Student: The target is Pathogenicity locus: MDKNKSKNTDLESVPGVGKNIAQDLRDMGINRVDELKGQDPEDMYARLTILRGRHIDRCMLYVFRCAVYYASNDKHDPELLKWWNWKDI

The starting nanobody is: EVQLVESGGGLVQAGGSLRLSCAASGFTFSISIMYWYRQAPGKQRVVVASITSKGRTAYSNSVKGRFTISRDNAKNTVYLQMNSLKPEDTAVYYCARDEPSGSYDYDHWGQGTQVTVSS

Predicted structure:
Amino acid sequence: MDKNKSKNTDLESVPGVGKNIAQDLRDMGINRVDELKGQDPEDMYARLTILRGRHIDRCMLYVFRCAVYYASNDKHDPELLKWWNWKDI
Amino acid sequence: EVQLVESGGGLVQAGGSLRLSCAASGFTFSISIMYWYRQAPGKQRVVVASITSKGRTAYSNSVKGRFTISRDNAKNTVYLQMNSLKPEDTAVYYCARDEPSGSYDYDHWGQGTQVTVSS
């Protein structure tokens, strides 16, 4: 098993992204970690809200902010891998 | 102090058009994600359209191609242009915000505006 390839394509390797959130990303057409690069977390959150037809807890936006940061950088600040640190001021 | 005031609803024949407005106050409108929800009698409130702070839009499959959400940040107003209306669109329409400061709840609903589409 190629675990380097699994990390690059396995959405569950993203901090804050478990099985359920990985499926949310796939339902939005995001199937791999590198596809998070260049995504707008606000747009992702709004699209998921539309897809589910009802309000999504705002913590999901924070998870998406963290996920885009994770996928967009080769090196990471450990504090910025904690999705709750991506809440608004 | 958050207020959302919907207007522009009414009775319209199937195939007709209406334009809804939502006047917003009590929060920083220009950085907020805004939504239109609707609630048919006896049904849960469901989202039909969204617009991000940067103007990106999304629509439920039931309204895509017929409804257009837009915003005017200078007027703190969000709009819903509804074309090709169907009886299934009959509902009370509500605008809603998603608060960027980390606090959001369903309790910031306006009175809504009734849209009735007759066949």
């Amino acid at each position: 098993m190629d675990k380097n390839k699994s990390k690059n394509t396995d959405l569950e390797s993203v901090p804050g992204v478990g099985k359920n959130i990985a499926q949310d990303l796939r339902d939005m057409g995001i199937n791999r970690v590198d596809e998070l690069k260049g995504q707008d977390p606000e747009d992702m959150y709004a699209r998921l809200t539309i897809l589910r037809g009802r309000h999504i807890d705002r913590c999901m936006l924070y998870v998406f902010r963290c996920a885009v940061y994770y996928a967009s950088n080769d090196k990471h600040d450990p504090e910025l891998l904690k999705w709750w640190n991506w809440k608004d001021i | 102090e958050v207020q959302l005031v919907e207007s522009g609803g009414g009775l319209v024949q199937a195939g007709g058009s209406l334009r809804l407005s939502c006047a917003a106050s009590g929060f920083t409108f220009s950085i907020s994600i805004m939504y239109w929800y609707r609630q048919a009698p006896g049904k849960q409130r469901v989202v039909v359209a969204s617009i991000t702070s940067k103007g990106r839009t999304a629509y439920s499959n039931s309204v895509k191609g017929r409804f257009t959400i837009s915003r005017d940040n200078a007027k703190n107003t969000v709009y819903l242009q509804m074309n090709s209306l169907k009886p299934e669109d009959t509902a009370v329409y509500y605008c809603a915000r998603d608060e960027p400061s980390g606090s959001y709840d369903y309790d910031h609903w306006g009175q809504g505006t009734q849209v009735t589409v007759s066949s």

Tutor: Every structure and binding change here is a computational prediction, not an observation.

Student: Numbering sequentially along each chain, binder Y106 in CDR3 rests against target H55. If we mutate Y to G at position 106, should we expect improvement?

Tutor: Yes, improvement is expected. G106 has no lasting contact, but binder P100 now meets target D88. Glycine may let the loop settle differently. This design becomes the parent, on which further mutations are made.

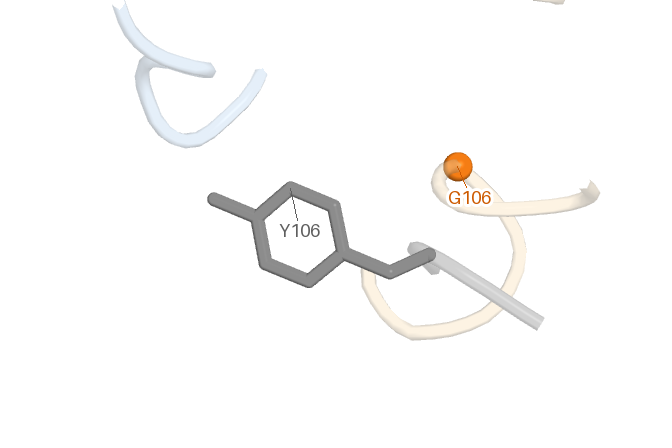
Y to G at position 106, with no target residue near enough to draw; close-ups show old side chains gray, new ones orange and target residues blue. The close-ups each come from a single predicted structure, whose polar contacts are dashed; some don't hold up in repeat predictions, and the text doesn't count them.

Student: What happens to binding with K to R at position 54 and A to S at position 58? In CDR2, K54 grazes target D40 and E42, and A58 grazes target R47 and I50.

Tutor: Predicted binding stays put. Binder R54 forms a salt bridge with target D40, and S58 leans on target R47, apparently adding little. The parent stays.

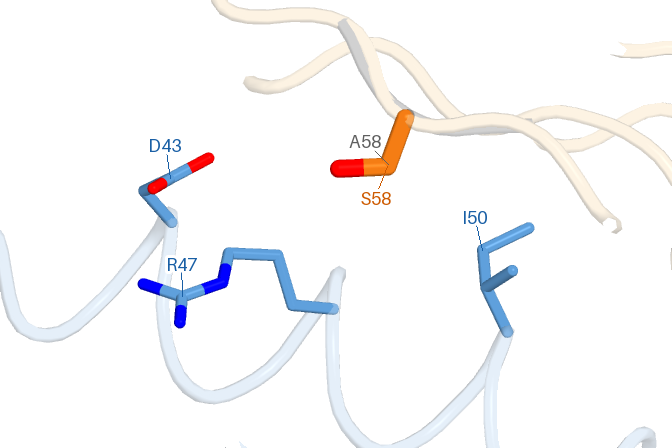
A to S at position 58, with target D43, R47 and I50.

Student: Evaluate S to D at position 101 with Y to S at position 104. Neither CDR3 residue has a steady target contact.

Tutor: Computed affinity decreases, so both are dropped. D101 meets target Y62 and pairs with target K87, while S104 stays free, but binder P100 loses target D88. A change in loop shape may outweigh the new salt bridge.

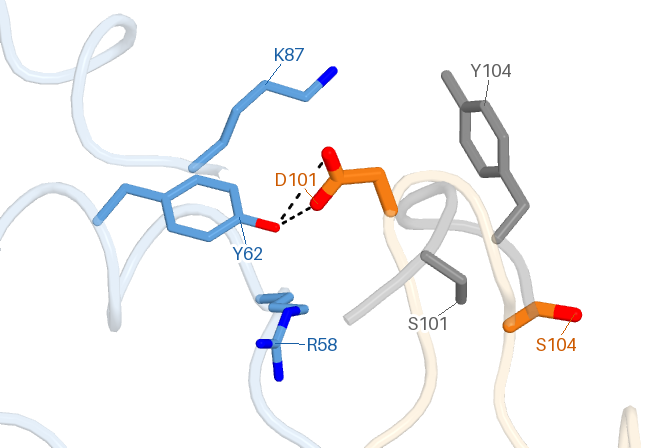
S to D at position 101 and Y to S at position 104, with target R58, Y62 and K87.

Student: Would K to R at position 54 alone loosen the hold? That lysine only brushes target D40 and E42.

Tutor: No, the modelled hold is about the same, and the parent stays. The arginine bridges to target D40, but binder R56 loses its salt bridge with target D43, so one charge pair seems to replace another.

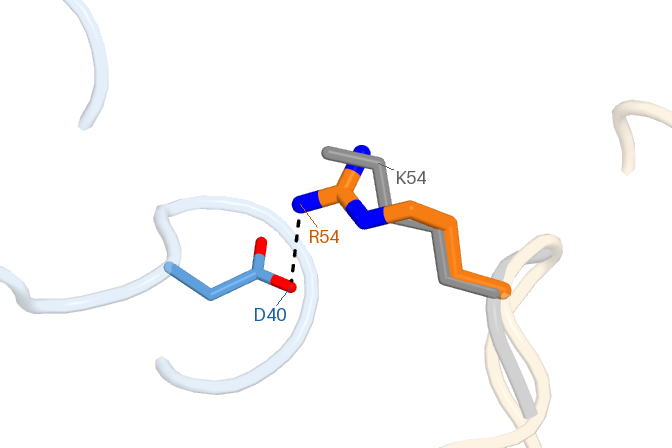
K to R at position 54, with target D40.

Student: Take S to V at position 50, S to N at 53, P to W at 100 and D to S at 107. S50 touches target I50, S53 hydrogen-bonds to target E42, P100 meets target D88, and D107 has no steady partner. Should we expect improvement?

Tutor: No, expect a large decline. The binder shifts, with V50 against target A46, T49 and I50, and W100 and S107 unengaged. N53 lacks the hydrogen bonds to target E42, and binder I33 leaves that residue too. New contacts from binder I31 and Y35 apparently cannot compensate, though no single mutation can be blamed.

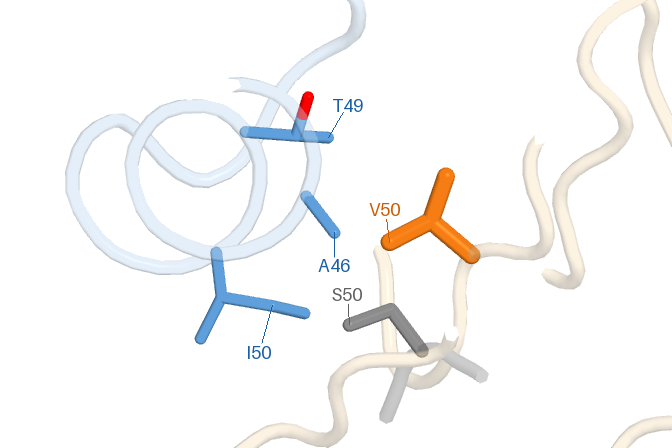
S to V at position 50, with target A46, T49 and I50.

Student: Back on the parent, what happens with S to K at position 50 and T to H at position 52? They sit against target I50 and E42, respectively.

Tutor: Predicted binding falls sharply. No reliable bound arrangement emerges, so there are no new contacts to read. Both side chains grow, and may crowd CDR2 against the target helix.

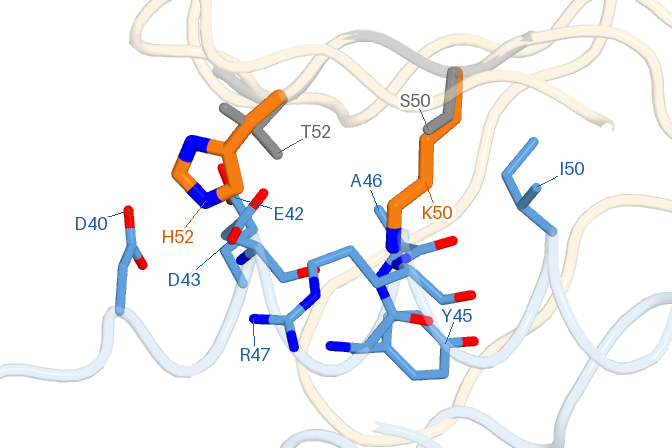
S to K at position 50 and T to H at position 52, overlaid on the parent's pose near target E42, A46 and I50.

Student: How is affinity affected by E to D at position 99 and S to I at position 101? E99 skims target R58, and S101 has no stable contact.

Tutor: It is predicted to decrease, so we keep the parent. Neither new residue engages the target, and binder P100 loses target D88, suggesting that its neighbours help position it.

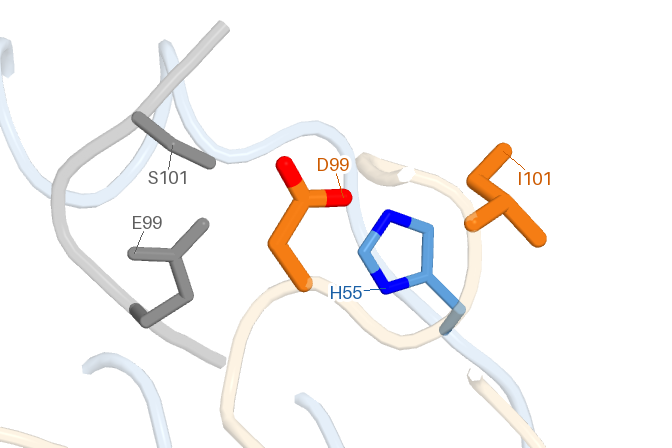
E to D at position 99 and S to I at position 101, with target H55.

Student: Would T to Y at position 52 and R to Y at position 56 loosen the hold? T52 lies against target E42, and R56 forms a salt bridge with target D43.

Tutor: Yes, the modelled hold loosens greatly, and the binder cannot be placed with confidence. Two bulky rings may fit poorly, and tyrosine cannot supply arginine's charge beside this acidic patch.

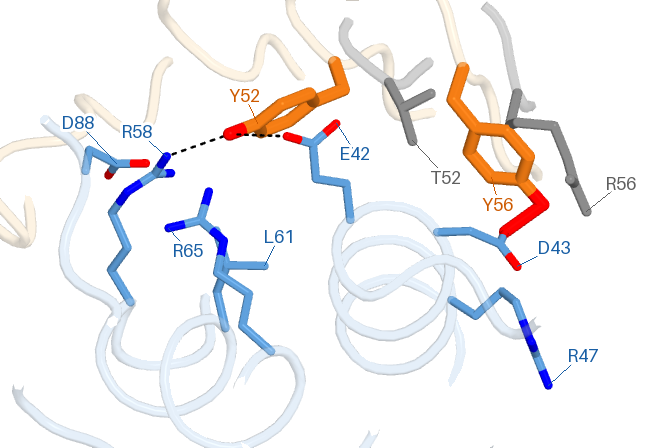
T to Y at position 52 and R to Y at position 56, with target residues including E42, D43 and R47.

Student: Consider I to K at position 31, K to R at 54, E to K at 99 and D to L at 107. I31 grazes target E42, K54 target D40 and E42, and E99 target R58, while D107 is unengaged. Should the binder improve?

Tutor: Yes, improvement is expected, and this becomes the parent. K31 still only grazes target E42, binder R54 pairs with target D40, and the K99 backbone hydrogen-bonds to target R58. L107 covers target H55, whose backbone gains a hydrogen bond from binder Y37, and binder A58 settles on target I50. Leucine plausibly suits the histidine ring better than aspartate, but the four mutations share the result.

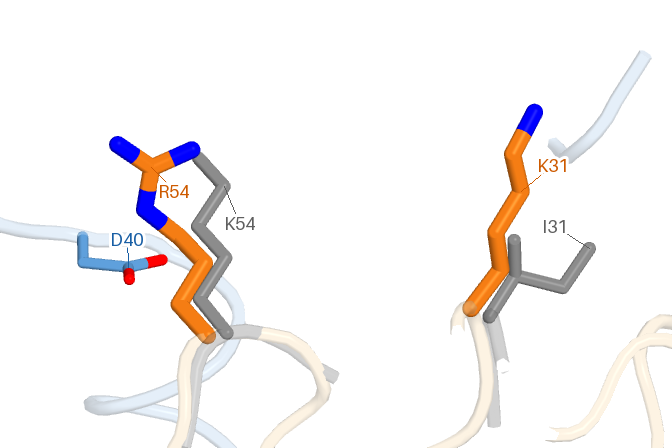
K to R at position 54 and I to K at position 31, with target D40.

Student: What happens with L to E at position 107, replacing the side chain on target H55?

Tutor: Predicted binding decreases, so leucine stays. E107 makes no steady contact, and binder Y37 loses its bond to the target H55 backbone. Nonpolar packing here probably supports that neighbouring hydrogen bond.

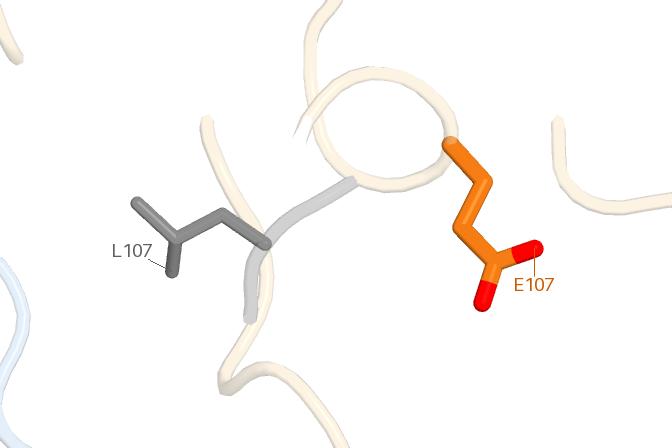
L to E at position 107, with no target residue close enough to show.

Student: Evaluate A to S at position 58 with S to D at position 101. A58 touches target I50, while S101 skims target R58, Y62 and D88.

Tutor: There is no discernible effect on computed affinity, and the parent stands. S58 still touches target I50, and D101 has no lasting partner. Serine seems small enough to stand in for alanine.

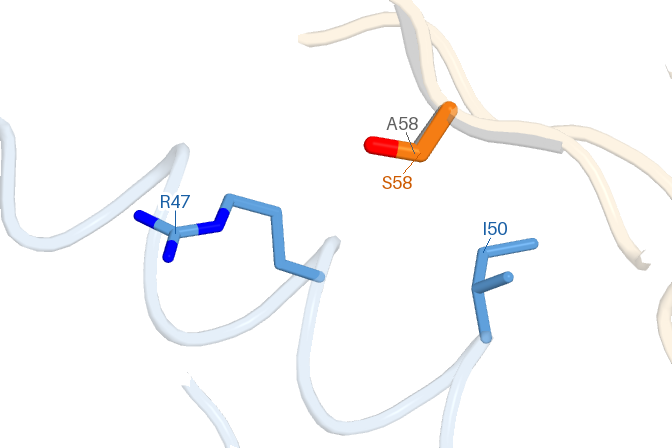
A to S at position 58, with target R47 and I50.

Student: Would T to K at position 52 loosen the hold? The threonine nestles against target E42 and D43.

Tutor: Yes, the predicted hold loosens greatly, leaving no dependable pose. Lysine looks attractive beside two acids, but fit probably matters more than charge here. That agrees with the histidine and tyrosine designs, and this time position 52 alone is responsible.

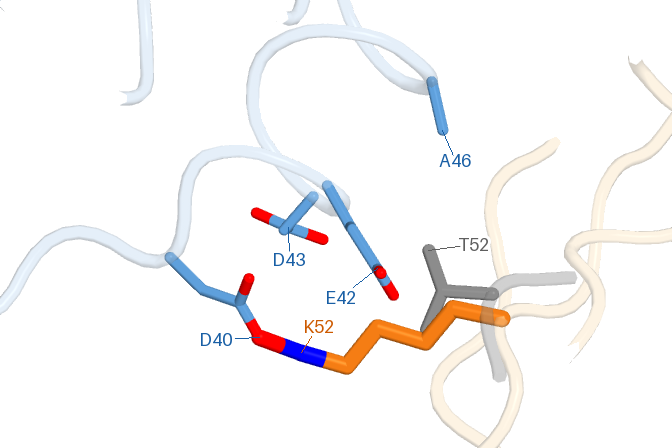
T to K at position 52, with target D40, E42, D43 and A46.

Student: Should we expect improvement from D to I at position 98? D98 touches and hydrogen-bonds to target Y45, and forms a salt bridge with target R58.

Tutor: No, expect no meaningful change, so the parent stays. I98 lies against target Y45, H55 and R58. Binder S101 gains a hydrogen bond to target D88, as do binder S103 and D105 to target R58. Together these may offset the lost polar contacts.

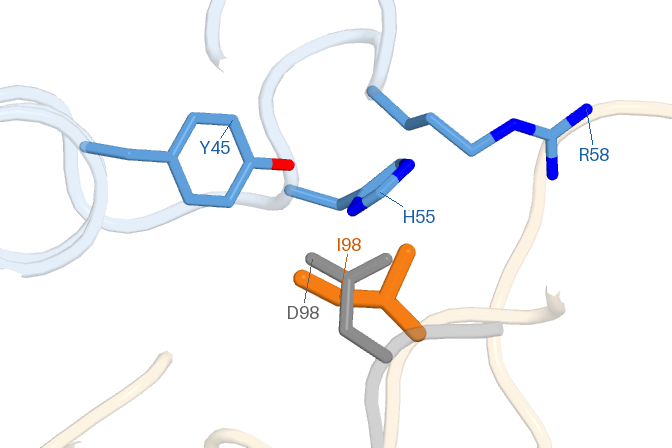
D to I at position 98, with target Y45, H55 and R58.

Student: What happens with S to G at position 53, S to A at 101, G to A at 106 and L to T at 107? S53 hydrogen-bonds to target E42, and S101 skims target R58, Y62 and D88. G106 brushes target H55, which L107 covers.

Tutor: Predicted binding drops steeply. A101 meets target R58 and Y62, but G53 hardly reaches target E42, A106 and T107 are unengaged, and binder T52 loses target D43. Weakening contacts in both loops at once is the likely cost.

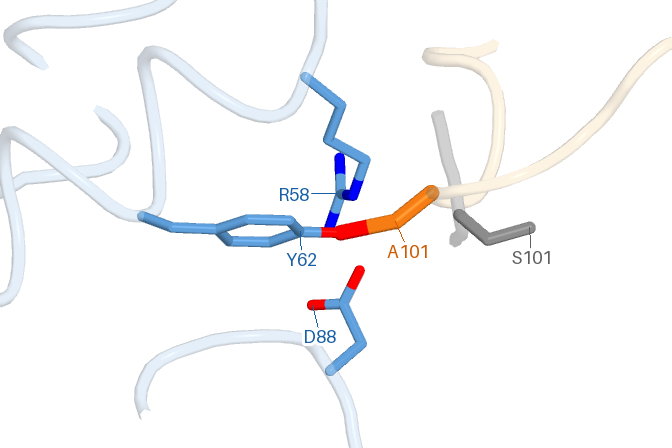
S to A at position 101, with target R58, Y62 and D88.

Student: Evaluate P to W at position 100. In the parent, the proline backbone hydrogen-bonds to target Y62.

Tutor: Modelled affinity is essentially unchanged, so proline stays. W100 rests on target R58 and D88, while binder D105 meets target H55 and bonds to the target R58 backbone. These gains may only balance the lost hydrogen bond.

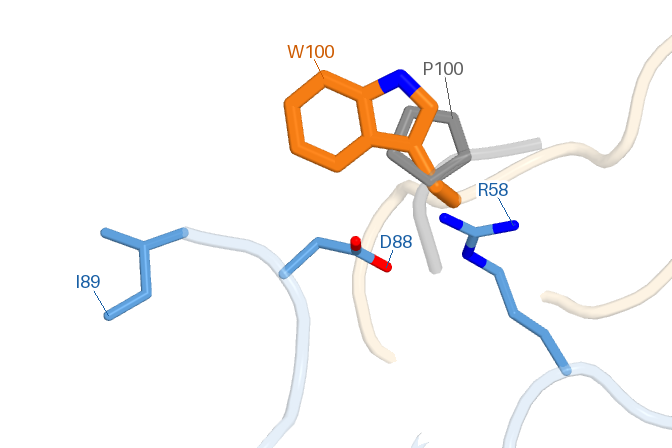
P to W at position 100, with target R58, D88 and I89.

Student: Would D to G at position 98 and P to Q at position 100 loosen the hold? D98 engages target Y45 and R58, and P100 bonds to target Y62.

Tutor: Yes, it is predicted to loosen greatly. Neither replacement keeps a steady contact. Unlike isoleucine, glycine offers no packing in exchange for aspartate's bonds, though the glutamine may also contribute.

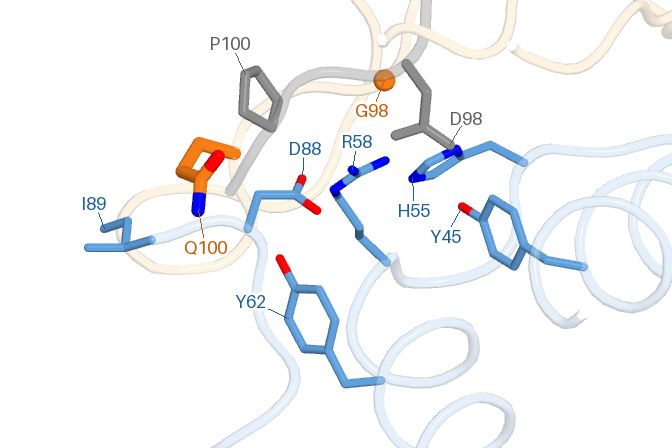
D to G at position 98 and P to Q at position 100, with target residues including Y45, R58 and Y62.

Student: Should A to S at position 58 with P to V at position 100 improve the parent? A58 sits on target I50, and P100 has that bond to target Y62.

Tutor: Yes, improvement is expected, and this becomes the parent. S58 stays on target I50, V100 fits against target R58 and D88, and binder D105 gains target H55 and a bond to the target R58 backbone. Valine seems the likelier contributor, since earlier designs with S58 change little, but it is never tried alone. Tryptophan makes similar contacts without a gain, so contacts do not fully explain this.

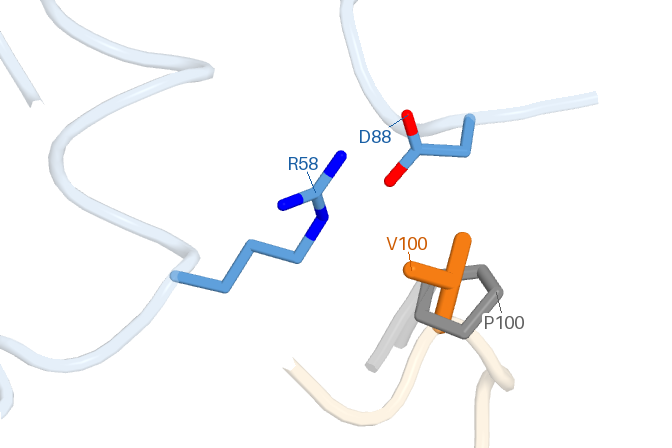
P to V at position 100, with target R58 and D88.

Student: What happens with S to D at both positions 50 and 53? S50 touches target I50, and S53 hydrogen-bonds to target E42.

Tutor: Predicted binding decreases, and both serines stay. D50 lies against target A46 and I50, while D53 puts a negative charge beside target E42 in place of the hydrogen bonds. Repulsion and a charge on a nonpolar surface could both hurt.

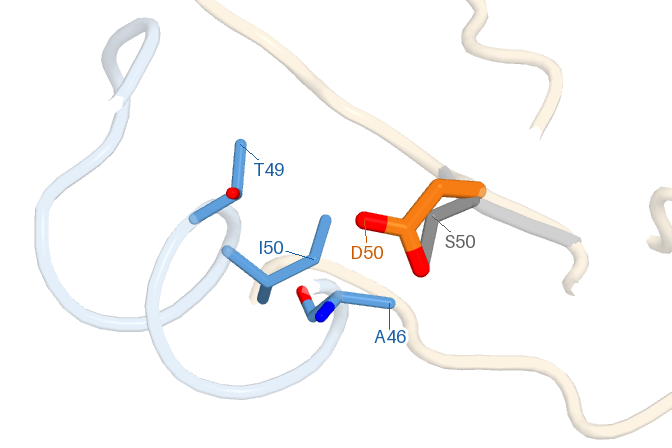
S to D at position 50, with target A46, T49 and I50.

Student: Evaluate I to R at position 33, Y to M at 59, V to H at 100 and G to S at 106. I33 rests on target E42 and Y45, and V100 on target R58 and D88. Y59 and G106 just brush target I50 and H55, respectively.

Tutor: Computed affinity falls sharply, and no trustworthy pose remains. Replacing two nonpolar contact residues with larger polar ones may spoil the fit, but the four effects cannot be separated.

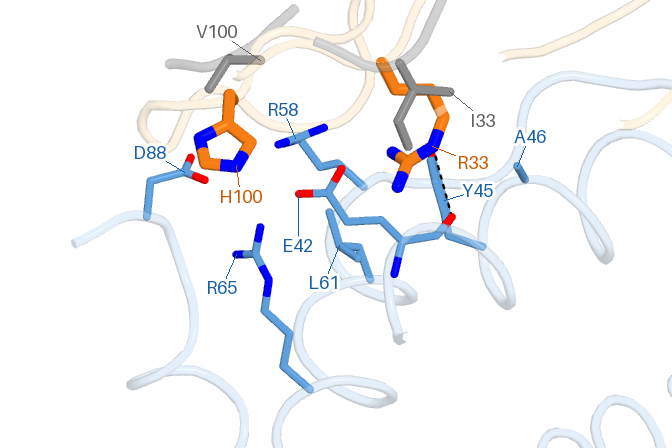
I to R at position 33 and V to H at position 100, with target residues including E42, Y45, R58 and D88.

Student: Which design comes out best?

Tutor: The current parent, predicted to bind far better than the start. It carries I to K at position 31, K to R at 54, A to S at 58, E to K at 99, P to V at 100, Y to G at 106 and D to L at 107.

Its sequence is: EVQLVESGGGLVQAGGSLRLSCAASGFTFSKSIMYWYRQAPGKQRVVVASITSRGRTSYSNSVKGRFTISRDNAKNTVYLQMNSLKPEDTAVYYCARDKVSGSYDGLHWGQGTQVTVSS

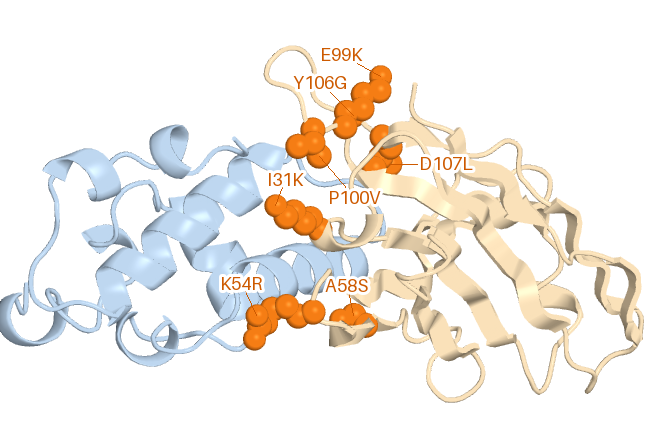
The final complex, with the target pale blue, the binder pale orange and side chains that differ from the start as orange spheres.

Student: What does this target want from a binder?

Tutor: At the target's acidic D40, E42 and D43, the predictions favor compact hydroxyl side chains, binder T52 and S53, flanked by positive charges at 54 and 56. Along the target helix bearing Y45, T49 and I50, the best design keeps binder I33, Y35 and V47, with small residues at 50 and 58.

Around target H55, they favor nonpolar binder L107, glycine at 106 and the hydrogen bond from binder Y37. Binder position 98 can engage target Y45 and R58 through either aspartate's bonds or isoleucine's packing, and valine at 100 appears to suit target R58 and D88.

The predictions argue against long or bulky residues at binder position 52 and against glutamate at 107. Less certainly, because those mutations come in groups, they disfavor charge at 33 or 50, losing the serine at 53, and stripping the side chain from 98. A new salt bridge alone is no assurance of better predicted binding.